The target was a peptidase A2 domain-containing protein from Solanoideae, possibly a single domain of it, with the sequence: MVDFPREVDTPHVQLDIYSSKWDKSVQVIALMDTGAASTILNAAVIPDDKWISHFQNSSTPSKEILTTKLITKHPFVIKFFPGLQFRTKLLGSAVPGRDLIIGFDIYTKLMDRLERE

The starting design was a 65-residue minibinder: GYRLATVQVTVPDKNGNPVKVNALVAVREKTGKFRYLAWYTEDLNRVDHEEVKKAVDELQELLLQ

Computed backbone of the complex, before any changes:
């Protein structure tokens, strides 16, 4: 039996995130959710001192508005693997049962990168 | 464009034991070729990221022959 790629709407993946090369990276289980406008990190994943107050409304797949109240002080690297990573500040929220939601903002950067290669 | 998909591969863990892993890939809609992005499993993770990428790349070469 030959395994073929299967399309899924919201796959889970293991990624690493870190704020600098001297900080220990954090392994997270990310949900790839292109219906979410913004990428959101569960506020519990990193220490409180990495966050600052920041209010932002984001559309969700259900068309509801999610208000996030935190953003990271500094950009974090979202690492898929060496050679495929993105540096951005991350919105923070209490997202029960999830570490990270990769939204459309990162998805478009990923697709743009793949199109250029 | 690309779309997201998963493919299952078997890779050795740190002890050499086979582990089934789901890999996230980007599938080129025009050609059906796919590129490795990431992986996951529901169990404790003991696999090397590079082993998963290697397995996915090898599978891609097999399917294109």

The site combined the target's N-terminal loop (V2 to P11), the strand after it (H12 to Q14), a patch at F81 and P82, and a helical face running from Y107 to E115, with E117 just beyond. The binder met it mainly with three strands and a helix. All structures and binding effects described here were model predictions, and experiments might show otherwise. Each trial altered the best design so far, called the parent.

## Trial 1: R28D, R35Y and H49Q

Binder residues R28 and R35 formed salt bridges with target E115 and E117, R35 also lay against L114, and H49 rested on F81 and P82. Replacing all three sharply decreased predicted affinity, and no reliable pose emerged. Losing both positive charges, while placing an aspartate near E115, probably contributed.

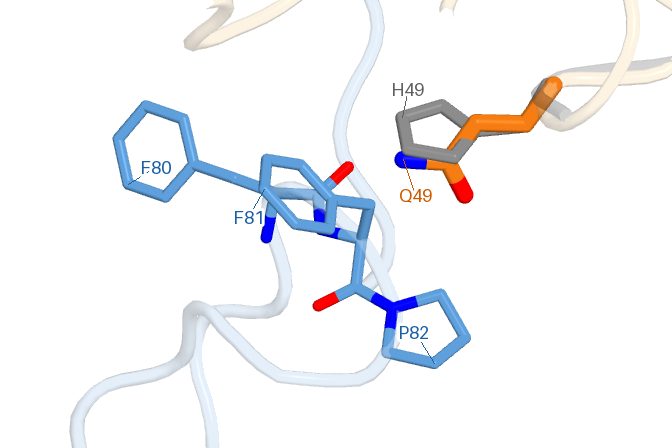
H49Q near target F80, F81 and P82, with the variant overlaid on the parent's pose (old side chain gray, new orange, target residues blue). These views use one predicted model apiece and draw its polar contacts as dashes; some don't hold up in repeat predictions, and the text doesn't count them.

## Trial 2: L63Y

L63, in the binder's helix, only grazed target V2 and D3. Tyrosine there was predicted to impair binding. The complex could not be modelled with confidence, and such light contacts did little to explain the loss.

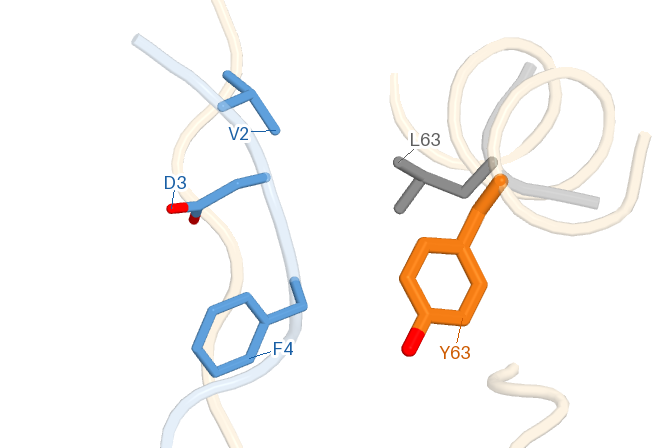
L63Y beside target V2, D3 and F4.

## Trial 3: A5G, R28A and L59W

In the parent, A5 sat against target P5 and R6, R28 paired with E115, and L59 brushed D3. Predicted affinity decreased, leaving the pose uncertain. Glycine may have loosened the first strand, and alanine could not form the salt bridge, but these effects were not separable from that of the tryptophan.

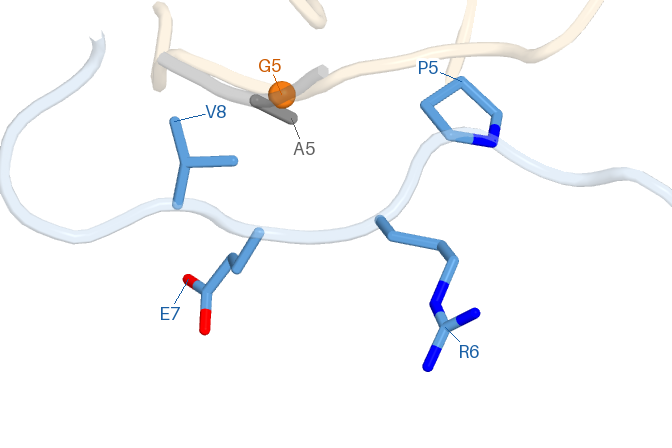
A5G with target P5, R6, E7 and V8.

## Trial 4: T6I, R28N and F34L

The binder's T6 hydrogen-bonded backbone to backbone with target R6 and touched V8, R28 bridged to E115, and F34 covered P5. Together, the substitutions were predicted to impair binding severely. No trustworthy pose was found, but losing a charge pair and an aromatic ring against proline offered plausible causes.

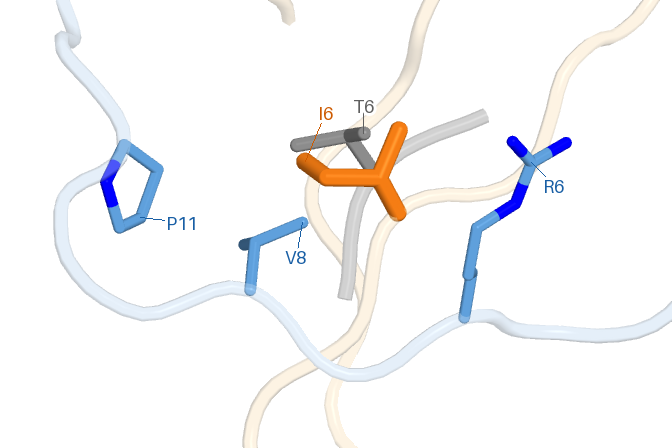
T6I with target R6, V8 and P11.

## Trial 5: N45W, L59N and L63I

These binder positions were peripheral: N45 skimmed target Q14, L59 skimmed D3, and L63 lay near V2 and D3. The variant had lower predicted affinity and no dependable placement. The sparse contacts did not account for this, though asparagine and isoleucine both suit helices less well than leucine.

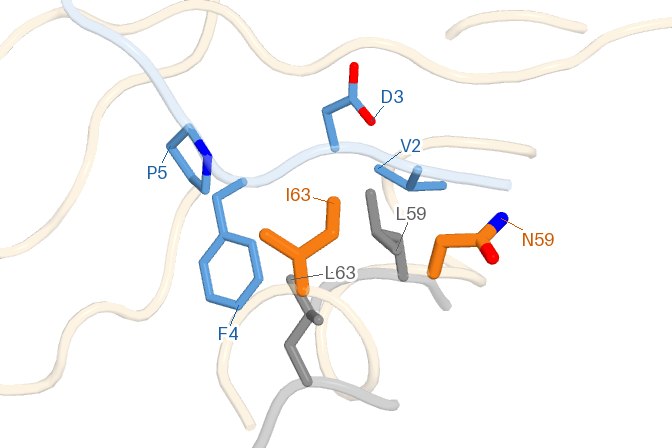
L63I and L59N near target V2, D3, F4 and P5.

## Trial 6: V27Y, R35E and A38F

Binder V27 was just within reach of target P5, R35 engaged L114 and E117, and A38 fitted against V13. A large decrease in predicted affinity followed, with the pose unresolved. Glutamate would be expected to repel E117, and the two new rings may have crowded spaces that held small side chains.

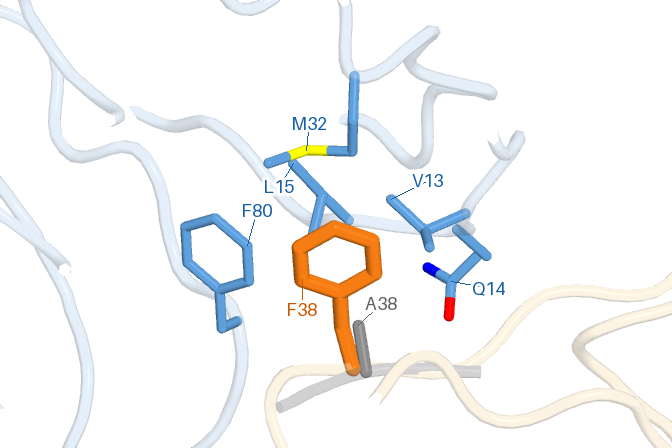
A38F overlaid on the parent's pose, with target V13, Q14, L15, M32 and F80.

## Trial 7: F34Y, R35Y and L37H

All three lay in the binder's third strand, with F34 on target P5, R35 on L114 and E117, and L37 on L110 and L114. The combination was predicted to impair binding greatly and gave no credible complex. It presumably suffered from removing a salt bridge while putting a polar ring against two leucines.

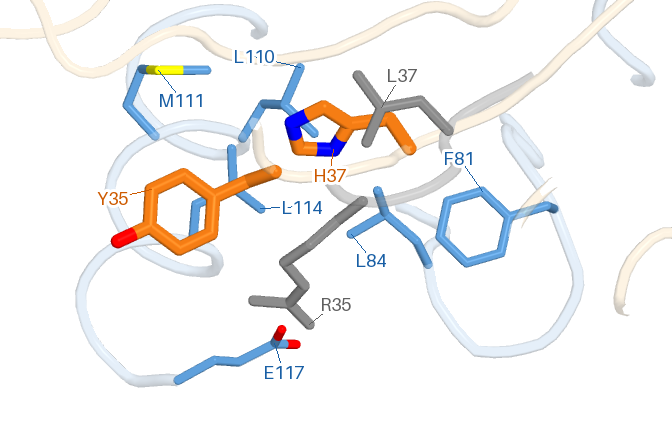
L37H and R35Y with target F81, L84, L110, M111, L114 and E117.

## Trial 8: R3K, Y40G and E50D

The binder's R3 made glancing contact with target E7 and Y107, Y40 lay across H12 and V13, and E50 had no lasting partner. Predicted affinity fell, and the binding mode was left in doubt. Since the other two substitutions preserved charge, loss of the Y40 ring was the likeliest cause, though it was not tested alone.

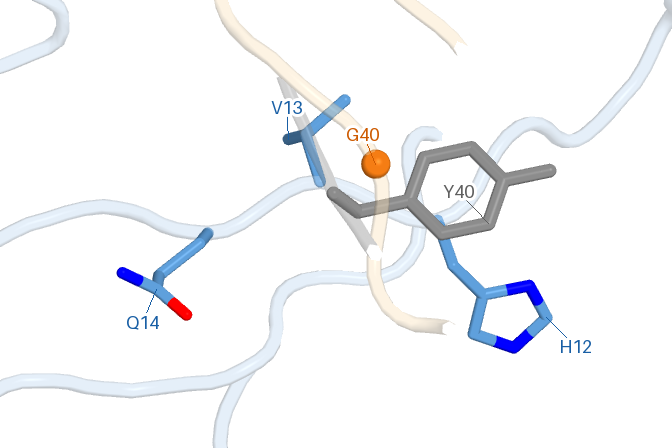
Y40G beside target H12, V13 and Q14.

## Trial 9: V7W, L37A and L63M

Binder L37 nestled against target L110 and L114, whereas V7 only brushed D3, F4 and P5, and L63 brushed V2 and D3. These substitutions were predicted to impair binding heavily, and no firm pose resulted. Alanine may have left the leucine patch uncovered, and tryptophan may have been too large for position 7.

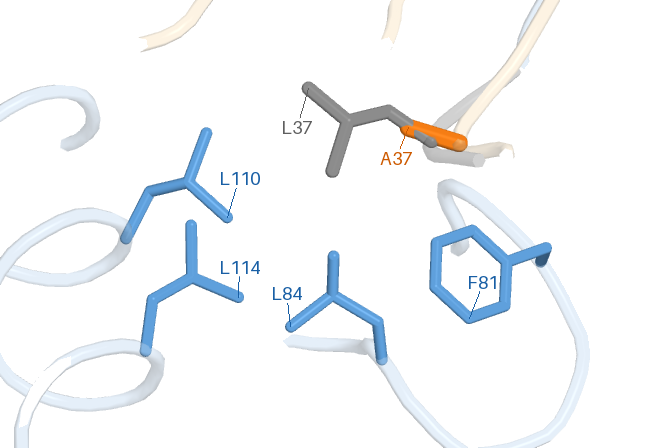
L37A facing target F81, L84, L110 and L114.

## Trial 10: Y2K, A5N and V7I

The binder's Y2 spread over target M111, L114 and E115, with a backbone hydrogen bond to Y107; A5 and V7 faced the N-terminal loop. Predicted affinity dropped steeply, without a convincing pose. Lysine would be a poor replacement for a broad ring on this partly nonpolar face, and asparagine may have fitted badly against P5.

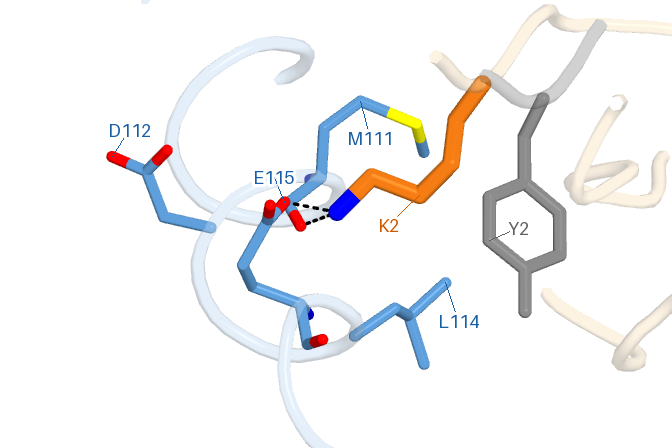
Y2K with target M111, D112, L114 and E115.

## Trial 11: F34L, R35N and K53R

In the parent, F34 rested on target P5, R35 reached L114 and E117, and K53 lightly touched F81. The predicted decrease in affinity was large, and the pose was unreliable. Short, neutral asparagine could reproduce neither arginine's reach nor its charge, although the other substitutions may also have mattered.

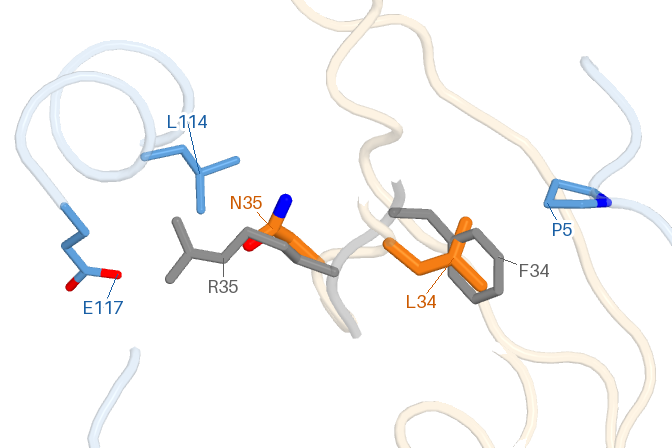
R35N and F34L overlaid on the parent's pose, with target P5, L114 and E117.

## Trial 12: L44G

L44, in a binder loop, had no persistent contact with the target. Glycine there was predicted to improve binding greatly, and the variant became the parent. G44 also lacked a steady partner, but binder V7 now settled on target F4, V25 met P5, and R46 hydrogen-bonded to Q27, while Y2 left M111 and L24 left M32. The benefit therefore seemed indirect: glycine permits backbone angles that leucine disfavors, which may have let the loop and strands sit better.

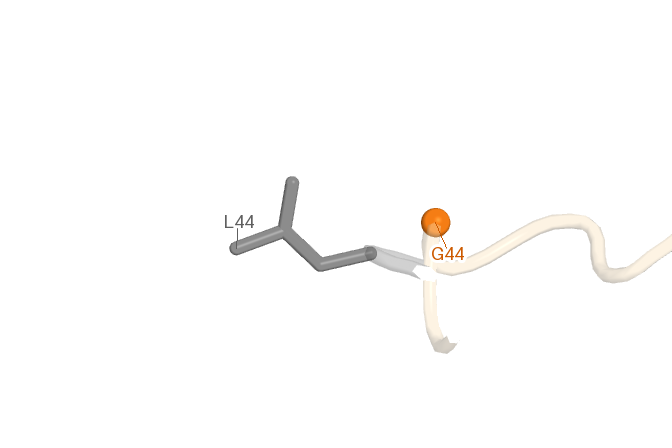
L44G, with no target residue close enough to be drawn.

## Trial 13: R3E, R28A and R35E

In the new parent, R3 grazed target E7, R28 paired with E115, and R35 both paired with E117 and hydrogen-bonded to the L114 backbone. Exchanging these arginines was predicted to impair binding severely. No pose was well supported, plausibly because three target glutamates lost positive neighbors and two gained negative ones.

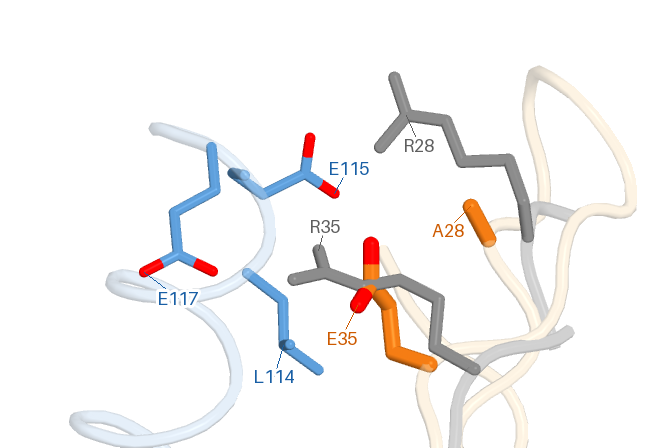
R35E and R28A overlaid on the parent's pose, with target L114, E115 and E117.

## Trial 14: T6M

Binder T6 still shared a backbone hydrogen bond with target R6 and leaned on V8. With methionine as the only substitution, predicted affinity decreased sharply and the pose became uncertain. Threonine's branched side chain favors strands and may have steadied this parent, but the contacts gave no clear explanation.

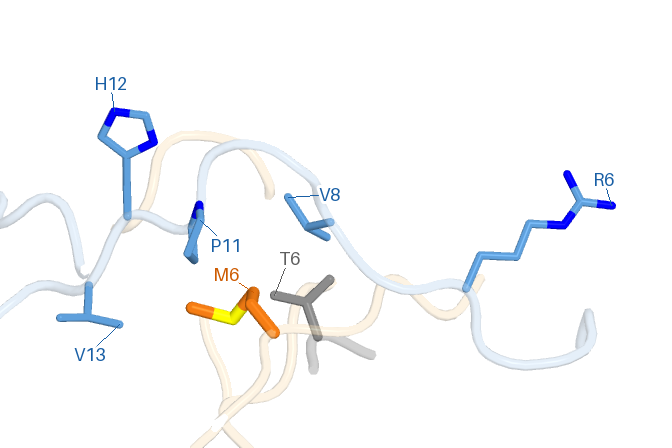
T6M with target R6, V8, P11, H12 and V13.

## Trial 15: L24A

L24, in the binder's second strand, bore on target P11 and V13. Shortening it to alanine was predicted to impair binding greatly. A24 kept P11 but lost V13. Elsewhere, binder V7 left F4 and P5 and G1 lost a backbone hydrogen bond to E115, although Y2 regained Y107 and M111 and R3 closed on E7. Leucine's bulk apparently filled a hydrophobic space and helped position the first strand.

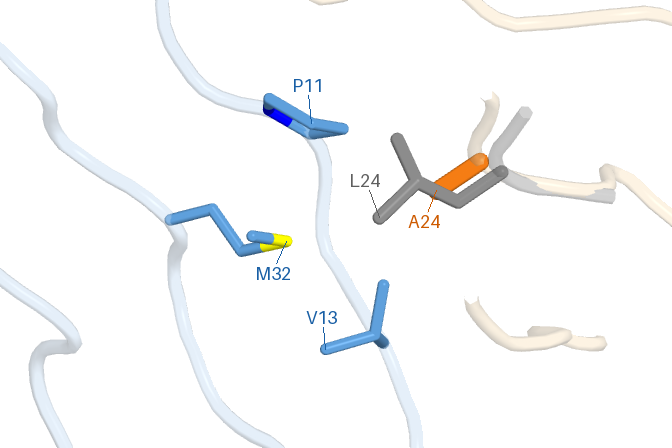
L24A with target P11, V13 and M32.

## Trial 16: L59V

The binder's L59 made only marginal contact with target V2 and D3. Valine lowered predicted affinity. It retained those light contacts, but binder V7 lost F4 and V25 lost P5, while H49 gained a hydrogen bond to the F80 backbone. The shorter, less helix-friendly residue may have altered the binder's packing beside the N-terminal loop.

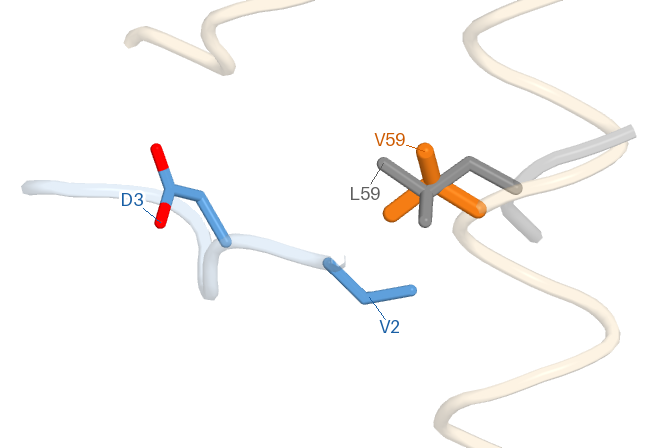
L59V near target V2 and D3.

## Trial 17: Y2H, L37W and L59E

Binder Y2 lay on target L114 and E115, L37 on L110 and L114, and L59 near V2 and D3. Predicted affinity was far lower, and the binder could not be placed reliably. Tryptophan may have overfilled the leucine patch, histidine offered less nonpolar surface than tyrosine, and glutamate could have repelled D3.

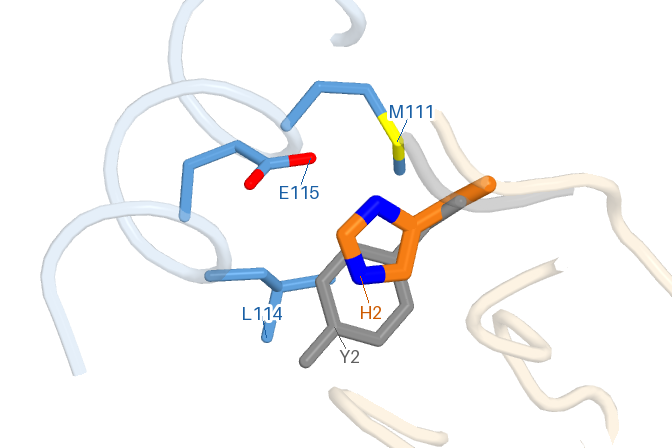
Y2H overlaid on the parent's pose, with target M111, L114 and E115.

## Trial 18: H49D

From the binder's helix, H49 pressed against target F81 and P82. Aspartate was predicted to impair binding strongly. D49 held no stable contact, and the binder's V25, L37 and L63 lost P5, L114 and V2, respectively, although L37 gained a backbone hydrogen bond with F81. A small charged group probably could not replace a ring on this nonpolar patch, allowing the binder to shift.

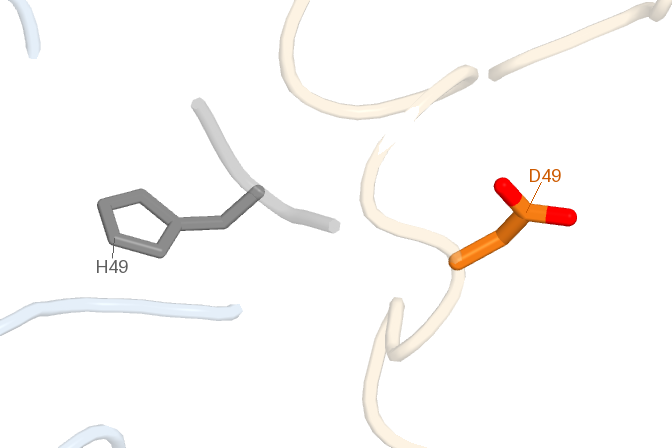
H49D, with the parent overlaid on the new pose and no target residue close enough to be drawn.

## Trial 19: T6M, W39Y and N45Q

Binder T6 paired its backbone with target R6 and touched V8, W39 lay on Q14 with a backbone hydrogen bond, and N45 had no consistent partner. Predicted affinity increased, and all three substitutions were kept. M6 preserved the old contacts and reached P11, Y39 retained those of tryptophan, and Q45 and T41 gained backbone hydrogen bonds to Q14. Y2 recovered Y107 and M111, while G1 lost its bond to E115. Firmer pairing around Q14 may have helped, but no single substitution could be credited. Because T6M alone had been predicted to impair binding, its effect appeared to depend on the accompanying changes.

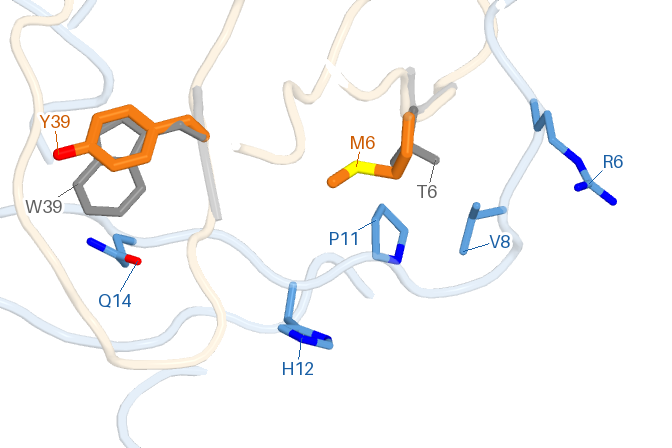
T6M and W39Y with target R6, V8, P11, H12 and Q14.

## The final design

The best design carried T6M, W39Y, L44G and N45Q: GYRLAMVQVTVPDKNGNPVKVNALVAVREKTGKFRYLAYYTEDGQRVDHEEVKKAVDELQELLLQ

Its predicted affinity was far higher than that of the starting design, and its interface was modelled with confidence. The loop now engaged the target, with G44 hydrogen-bonding through its backbone to Q27 and R46 forming a salt bridge with D16.

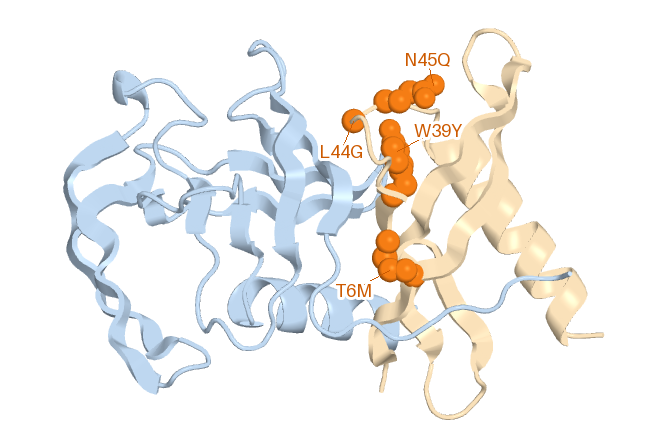
The final complex, with the target pale blue, the binder pale orange and side chains differing from the start as orange spheres.

The predictions favored binder strands whose backbones paired with target R6 and Q14, supported by well-fitted side chains. Single substitutions gave the clearest evidence: leucine was preferred to alanine at position 24 against P11 and V13, histidine to aspartate at 49 against F81 and P82, and glycine to leucine in the loop at 44. Leucines at 59 and 63 were also preferred despite their light contacts. Methionine at 6 was favored only alongside Y39 and Q45.

Combined substitutions suggested, less directly, keeping arginines at 28 and 35 for target E115 and E117, leucine at 37 for L110 and L114, and aromatic rings at 2, 34 and 40 for the helical face, P5 and the H12–V13 strand. Alanines at 5 and 38 appeared to suit close packing. The predictions argued against placing acidic residues opposite the target's glutamates, trimming or charging the side chains that covered its nonpolar patches, and forcing large rings into positions held by smaller residues.